Engineer: The target is a putative toxin-antitoxin system toxin component, PIN family, from Elusimicrobiota bacterium.

Target sequence: MKKIVVDTNIFISALLGSKSCQQIYEFLKEDKFQLVISENLVTELKSTLILAKFEFTKEEIDELIEHVLQKAQKVESTVKIDICRDPKDNIIIECAIAGKADFIVTGDEDLLTLKSFRKIPIITPKKFLEIIS

Starting minibinder: MSELQKEFLEVAQEIIEILKKKIKKAKKNGEDYKELEKLFYKIPRIFFIFWFLNLPDEEILKEFQNYLEELKQ

Folding the sequences together gives this model.
């Protein structure tokens, strides 16, 4: 079973109707891969949902996060990475290293431009779906 | 995805697409689109919560289907 870290913006893309991003979360529900998440990445996901124009209630956010945590392997990041301008991107890489992820899945061009970090490939949702289908 | 969830997704996606087009048209014409924009964010929120948490409800699906038909008119 492949272990992946998913950029929190993939969650927002799924909400906005991206079929590839929705398929990733369908595969999560079907246990087709192991999601890896860190405390910092959970905090980032909560912040993203709070700031989004969807007007989620606190209760809705708590339920969504609880569901993610039930499916995810939670890891503790011990390595500080500072190679990206956006702190969120560094948090994603730190999580992937801590969890020994097979892939980082993102639509972020800054991350995708790296192509990989410490032999962990950084790929699009579409590419990931091609690999596991 | 169950057949109920699949149908719910299809209806929600059609509603979102129609709302996108109506908002784009309203912006081009200088018309008020604030109510359409609120719905554009509300529909995917409702769908995602029910879909993601495995809570699809036939009553909610029927309401989305009825709204979709209203939008097509």
């Amino acid at each position: 079973m492949k272990k992946i870290v998913v950029d929190t913006n993939i969650f927002i893309s799924a909400l906005l109707g991206s079929k590839s991003c929705q398929q990733i979360y369908e595969f999560l529900k079907e246990d087709k891969f192991q999601l890896v998440i860190s405390e910092n990445l959970v905090t980032e996901l909560k912040s993203t949902l709070i700031l989004a124009k969807f007007e989620f209630t606190k209760e809705e956010i708590d339920e969504l996060i609880e569901h993610v945590l039930q499916k995810a392997q939670k890891v503790e990041s011990t390595v500080k990475i500072d190679i990206c301008r956006d702190p969120k991107d560094n948090i994603i890489i730190e999580c992937a290293i801590a969890g020994k992820a097979d892939f980082i899945v993102t639509g972020d061009e800054d991350l995708l431009t790296l192509k990989s970090f410490r032999k962990i490939p950084i790929i699009t949702p579409k590419k990931f779906l091609e690999i596991i289908s | 995805m169950s057949e109920l969830q699949k149908e719910f997704l299809e209806v929600a996606q059609e509603i979102i697409e129609i709302l996108k087009k109506k908002i784009k048209k309203a912006k081009k014409n200088g018309e008020d689109y604030k109510e359409l924009e609120k719905l554009f964010y509300k529909i995917p929120r409702i769908f995602f919560i029910f879909w993601f948490l495995n809570l699809p409800d036939e009553e909610i699906l029927k309401e989305f289907q009825n709204y979709l038909e209203e939008l097509k008119q």

Analyst: Nothing here is measured; the structures and the effects on binding are all computed predictions.

Engineer: Do Q5D, I49G and F52L push the binder's affinity up or down? Its Gln5 grazes target Lys29. On helix 2, its Ile49 meets target Phe56 and Glu60, while its Phe52 sits among target Phe11, Tyr25, Leu64, His67 and Val68.

Analyst: Down, by prediction, with no reliable placement on the target. Shrinking two hydrophobic side chains probably leaves gaps, and glycine may loosen the helix. The starting design remains our template, the best so far.

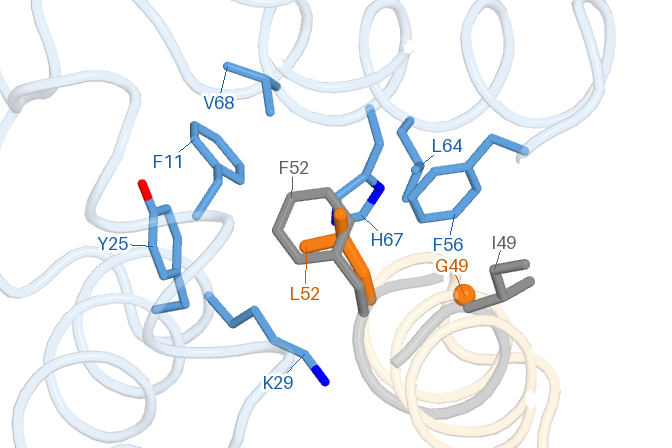
F52L and I49G near target Phe11, Tyr25 and Phe56, with old side chains gray, new ones orange and target residues blue. These views use one predicted model apiece and draw its polar contacts as dashes; the description keeps to bonds found in a majority of the models.

Engineer: What happens with I15S and P44R? Binder Ile15 has no lasting contact, and Pro44, in helix 2, touches target Phe54.

Analyst: Predicted binding improves, so this becomes the template. Binder Arg44 touches target Leu16 and Phe54 and hydrogen-bonds to the backbone of Leu15 and Leu16, while binder Ser15 stays uninvolved. Arginine's reach and the removal of a helical proline plausibly help, though neither mutation is isolated.

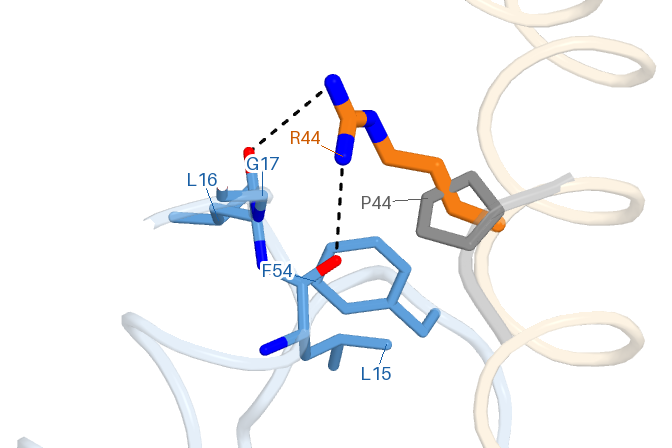
P44R beside target Leu15, Leu16 and Phe54.

Engineer: True or false: Q5H, R44M and F48A would outperform the template. Binder Gln5 and Arg44 sit as described, and Phe48 rests against target Phe11, Ala14, Leu15 and Leu64.

Analyst: False, the mutant is predicted to underperform, and its position is uncertain. Methionine cannot donate arginine's hydrogen bonds, and alanine would leave a hydrophobic patch uncovered. Either could matter.

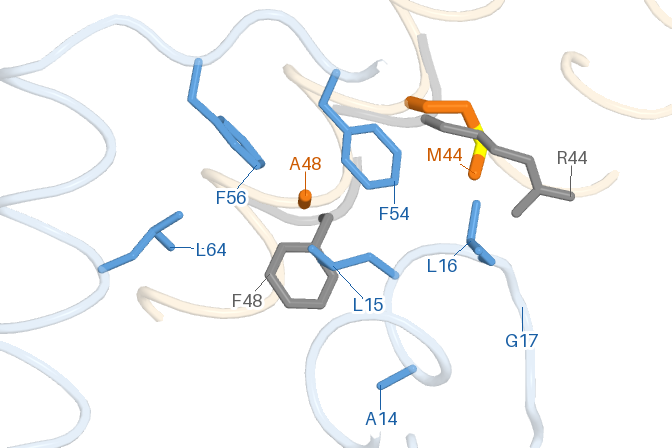
R44M and F48A near target Ala14, Leu15 and Leu16.

Engineer: Which way does affinity go with Y41L, F48V, L53A and N54S? Besides binder Phe48, these replace Tyr41, against target Lys53 and Phe54; binder Leu53, against target Glu63, Leu64 and His67; and binder loop residue Asn54, hydrogen-bonded to target Lys29.

Analyst: Sharply down in the prediction, with no convincing complex. Smaller side chains all along this face probably give up too much contact.

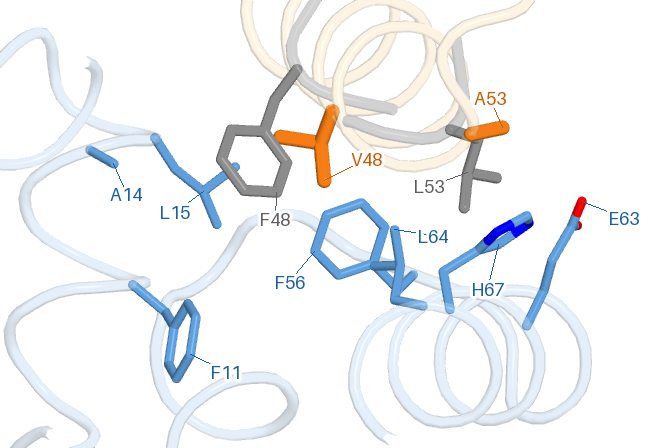
F48V and L53A near target Phe11, Leu64 and His67.

Engineer: How does binding respond to F52M and N54Q? Binder Phe52 fills the site around target Tyr25, and binder Asn54 reaches target Lys29.

Analyst: It is expected to deteriorate, and no clear binding mode emerges. Flexible methionine may fill that site less well than a ring, though the longer glutamine could contribute.

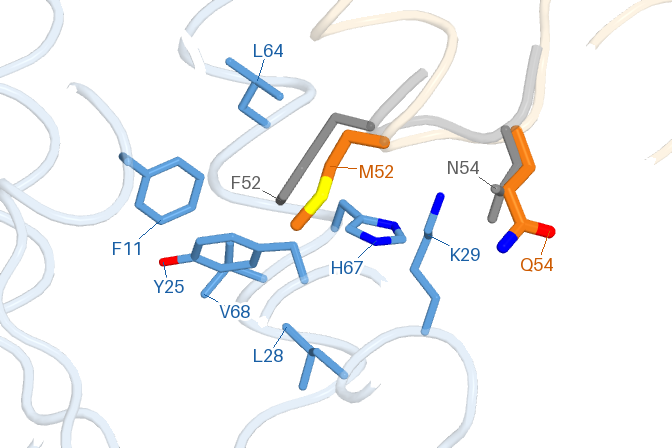
F52M and N54Q near target Tyr25, Lys29 and His67.

Engineer: True or false: K42R, R45K and N66K would beat the template. Of these, only binder Arg45 steadily engages the target, touching Phe54 and Phe56, hydrogen-bonding to the Phe54 backbone and forming a salt bridge with Glu60.

Analyst: True, as modelled, and all three carry forward. Binder Lys45 keeps the salt bridge and aromatic neighbours, lies against target Glu60 and shifts its hydrogen bond to the target's Glu55 backbone. Lysine may fit better, but the other mutations could act indirectly.

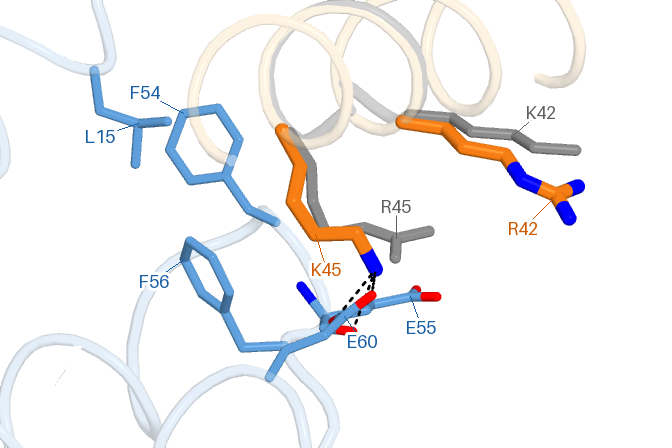
R45K and K42R with target Phe54, Glu55, Phe56 and Glu60.

Engineer: Up or down for F48Q and F52E? Both binder rings touch target Phe11 and its hydrophobic neighbours.

Analyst: Predicted affinity falls steeply, without a dependable pose. Burying an amide and a charge there would probably cost them their water with little in return.

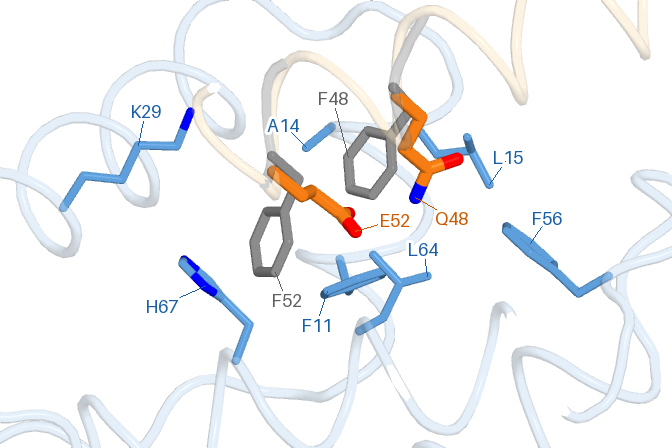
F52E and F48Q, laid onto the earlier design's pose, near target Phe11, Leu15 and Leu64.

Engineer: What happens with F48Y and I49N? Binder Phe48 now contacts target Phe11, Ala14 and Leu15, and binder Ile49 contacts target Phe56, Glu60 and Leu64.

Analyst: Computed binding deteriorates greatly, and the arrangement is unresolved. Both mutations bring polar groups to a largely oily surface, a likely penalty, although tyrosine's share can't be separated from asparagine's.

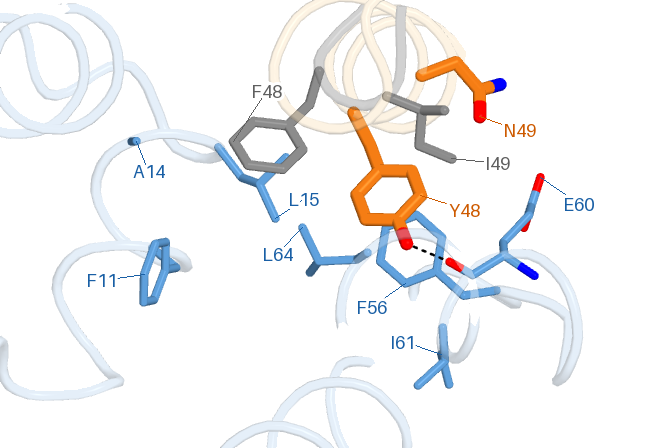
F48Y and I49N near target Phe11, Leu15 and Phe56.

Engineer: True or false: F52W and N54H would outperform the template. Binder Phe52 still sits between target Tyr25 and His67, with binder Asn54 at target Lys29.

Analyst: False, it is expected to underperform. Binder Trp52 adds hydrogen bonds to target Tyr25 and the Leu64 backbone, and binder His54 holds target Lys29. However, binder Tyr41 loses target Lys53 and Phe54, and binder Arg44 loses its bond to target Leu16. The larger ring may shift the helix, trading distant contacts for local ones.

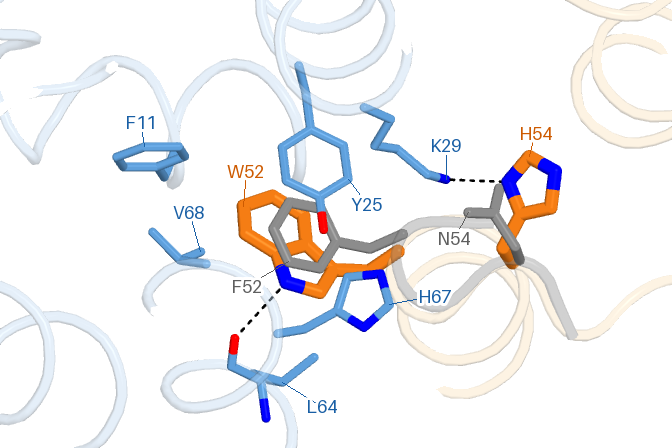
F52W and N54H near target Tyr25, Lys29 and Leu64.

Engineer: Do K45I and I49A raise or lower affinity? Both original binder residues touch target Phe56 and Glu60.

Analyst: They lower it greatly, by prediction, leaving no trustworthy placement. Isoleucine cannot form the salt bridge and alanine covers less surface, which probably explains the drop.

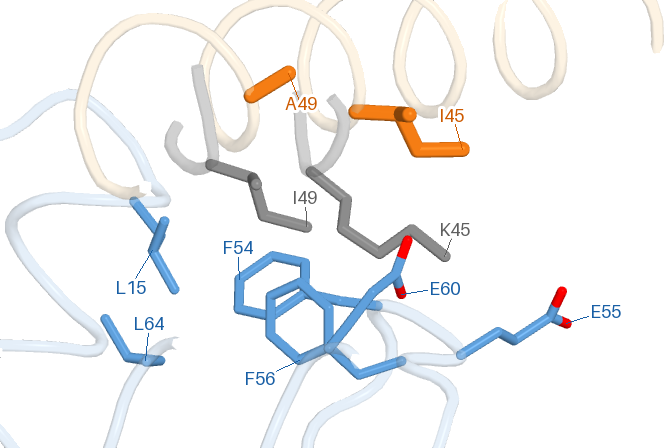
K45I and I49A near target Phe56, Glu60 and Leu64.

Engineer: What becomes of binding with K45R and L53I? Binder Lys45 pairs with target Glu60, and binder Leu53 lies along target Glu63, Leu64 and His67.

Analyst: It is predicted to get much worse, with the pose in doubt. Earlier templates accommodate arginine here, so suspicion falls on isoleucine, whose branch near the backbone may fit poorly. That mutation isn't isolated, though.

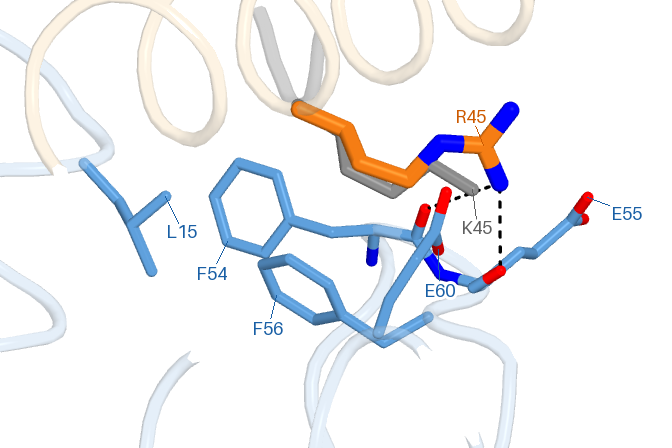
K45R near target Glu55, Phe56 and Glu60.

Engineer: True or false: R44W and K45N would beat the template. Binder Arg44 and Lys45 hydrogen-bond to the target backbone at Leu16 and Glu55, respectively.

Analyst: False, it falls far behind in the prediction and has no settled position. Bulky tryptophan and short, neutral asparagine probably cannot reproduce those bonds, and nothing replaces the charge facing target Glu60.

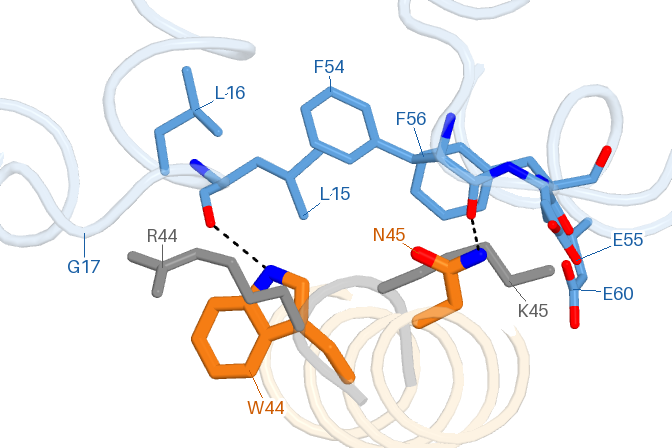
R44W and K45N near target Leu16, Glu55 and Glu60.

Engineer: Where does affinity go with Y41W, F52I and N54T? Binder Tyr41 leans on target Lys53 and Phe54, binder Phe52 on the target's Tyr25 site, and binder Asn54 on target Lys29.

Analyst: Far down, as computed, with no contacts reliable enough to read. Reshaping both ends of the interface may spoil the fit, and every mutant so far that replaces binder Phe52 fares worse.

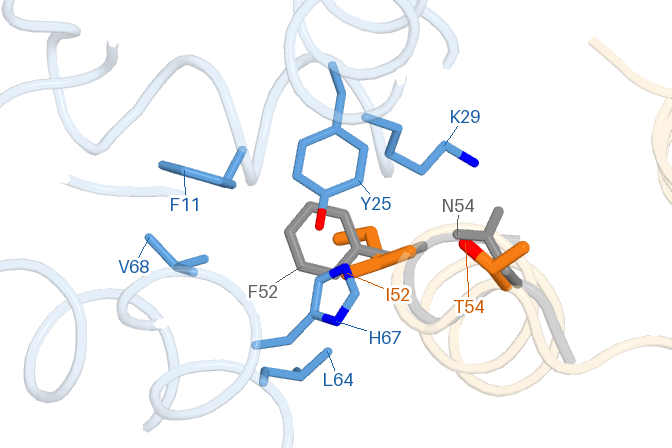
F52I and N54T near target Tyr25, Lys29 and His67.

Engineer: What happens with K45R, F48A, I49L and L53A? The original residues line binder helix 2, covering target Phe11, Leu15, Phe56, Glu60 and Leu64, among others.

Analyst: Modelled binding deteriorates severely, and the complex is poorly defined. The alanines probably remove more hydrophobic bulk than the conservative swaps can replace.

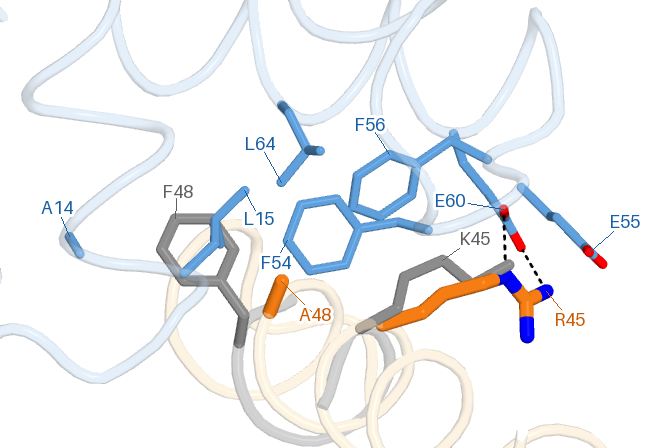
K45R and F48A near target Leu15, Phe56 and Glu60.

Engineer: True or false: E7K, E17D, N54D and Q65K would outperform the template. Only binder Asn54 has a steady partner, target Lys29.

Analyst: True, by prediction, making this the new template. Binder Asp54 forms a salt bridge with target Lys29, while the others remain out of contact. Adding a complementary charge at the same size is a plausible reason, though all four change together.

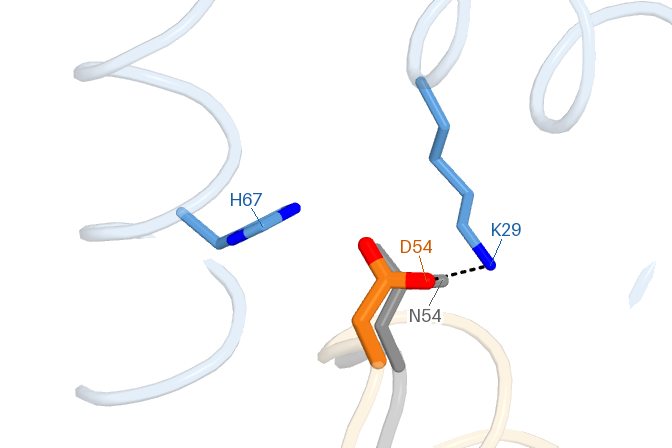
N54D with target Lys29 and His67.

Engineer: Do E37D and F40Y move affinity up or down? Both sit in binder helix 2 without persistent target contacts.

Analyst: Up, in the prediction, and both are kept. Binder Asp37 just brushes target Lys53, and binder Tyr40 has no steady partner. Binder Trp51 gains contact with target Lys29, while binder Arg44 and Leu53 lose target Phe54 and Leu64, respectively. These shifts don't clearly explain the gain.

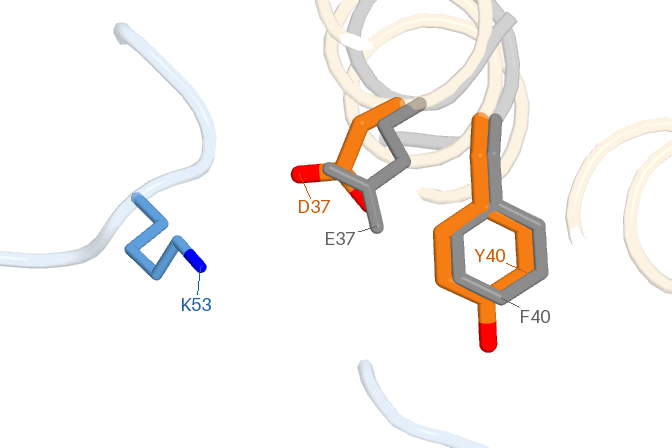
E37D and F40Y with target Lys53.

Engineer: What happens with K21E and K72N? These lysines, in binder helices 1 and 3, make no regular contact with the target.

Analyst: Binding is expected to deteriorate, so the template stands. Neither new residue engages the target. Elsewhere, contacts come and go: target Leu64, for instance, regains binder Phe48 and Leu53 but loses Ile49. No clear cause emerges.

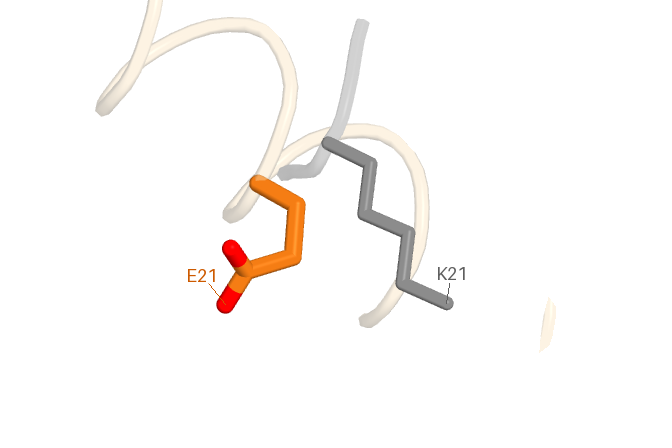
K21E, with no target residue close enough to be drawn.

Engineer: Which design is best overall?

Analyst: The template carrying E7K, I15S, E17D, E37D, F40Y, K42R, P44R, R45K, N54D, Q65K and N66K. It is predicted to bind far better than the start, with a confidently modelled interface.

Its sequence: MSELQKKFLEVAQESIDILKKKIKKAKKNGEDYKELDKLYYRIRKIFFIFWFLDLPDEEILKEFKKYLEELKQ

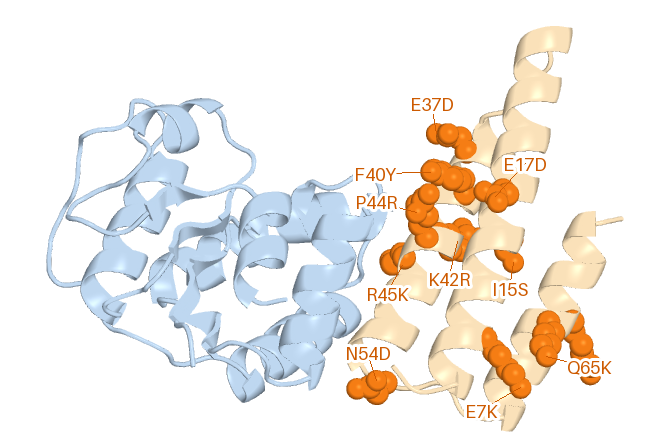
The final complex, with the target pale blue, the binder pale orange and side chains that differ from the start as orange spheres.

Engineer: What does this target want from a binder?

Analyst: The predictions favor a helix with a hydrophobic centre: binder Phe48 against target Phe11, Ala14 and Leu15, binder Ile49 against target Phe56 and Leu64, and binder Phe52 among target Phe11, Tyr25, Leu64, His67 and Val68. Binder Tyr41 and Leu53 extend that face, as does Trp51, never mutated, which hydrogen-bonds to target Glu26.

Around the edge, they favor charged side chains with specific partners: binder Arg44 for the target's Leu16 backbone, binder Lys45 for target Glu60, and binder Asp54 for target Lys29. They disfavor small or polar residues in the centre, replacing binder Phe52 even with a larger ring, and losing the positive charges at binder positions 44 and 45. Because the mutations come in groups, each preference for a single position remains an inference.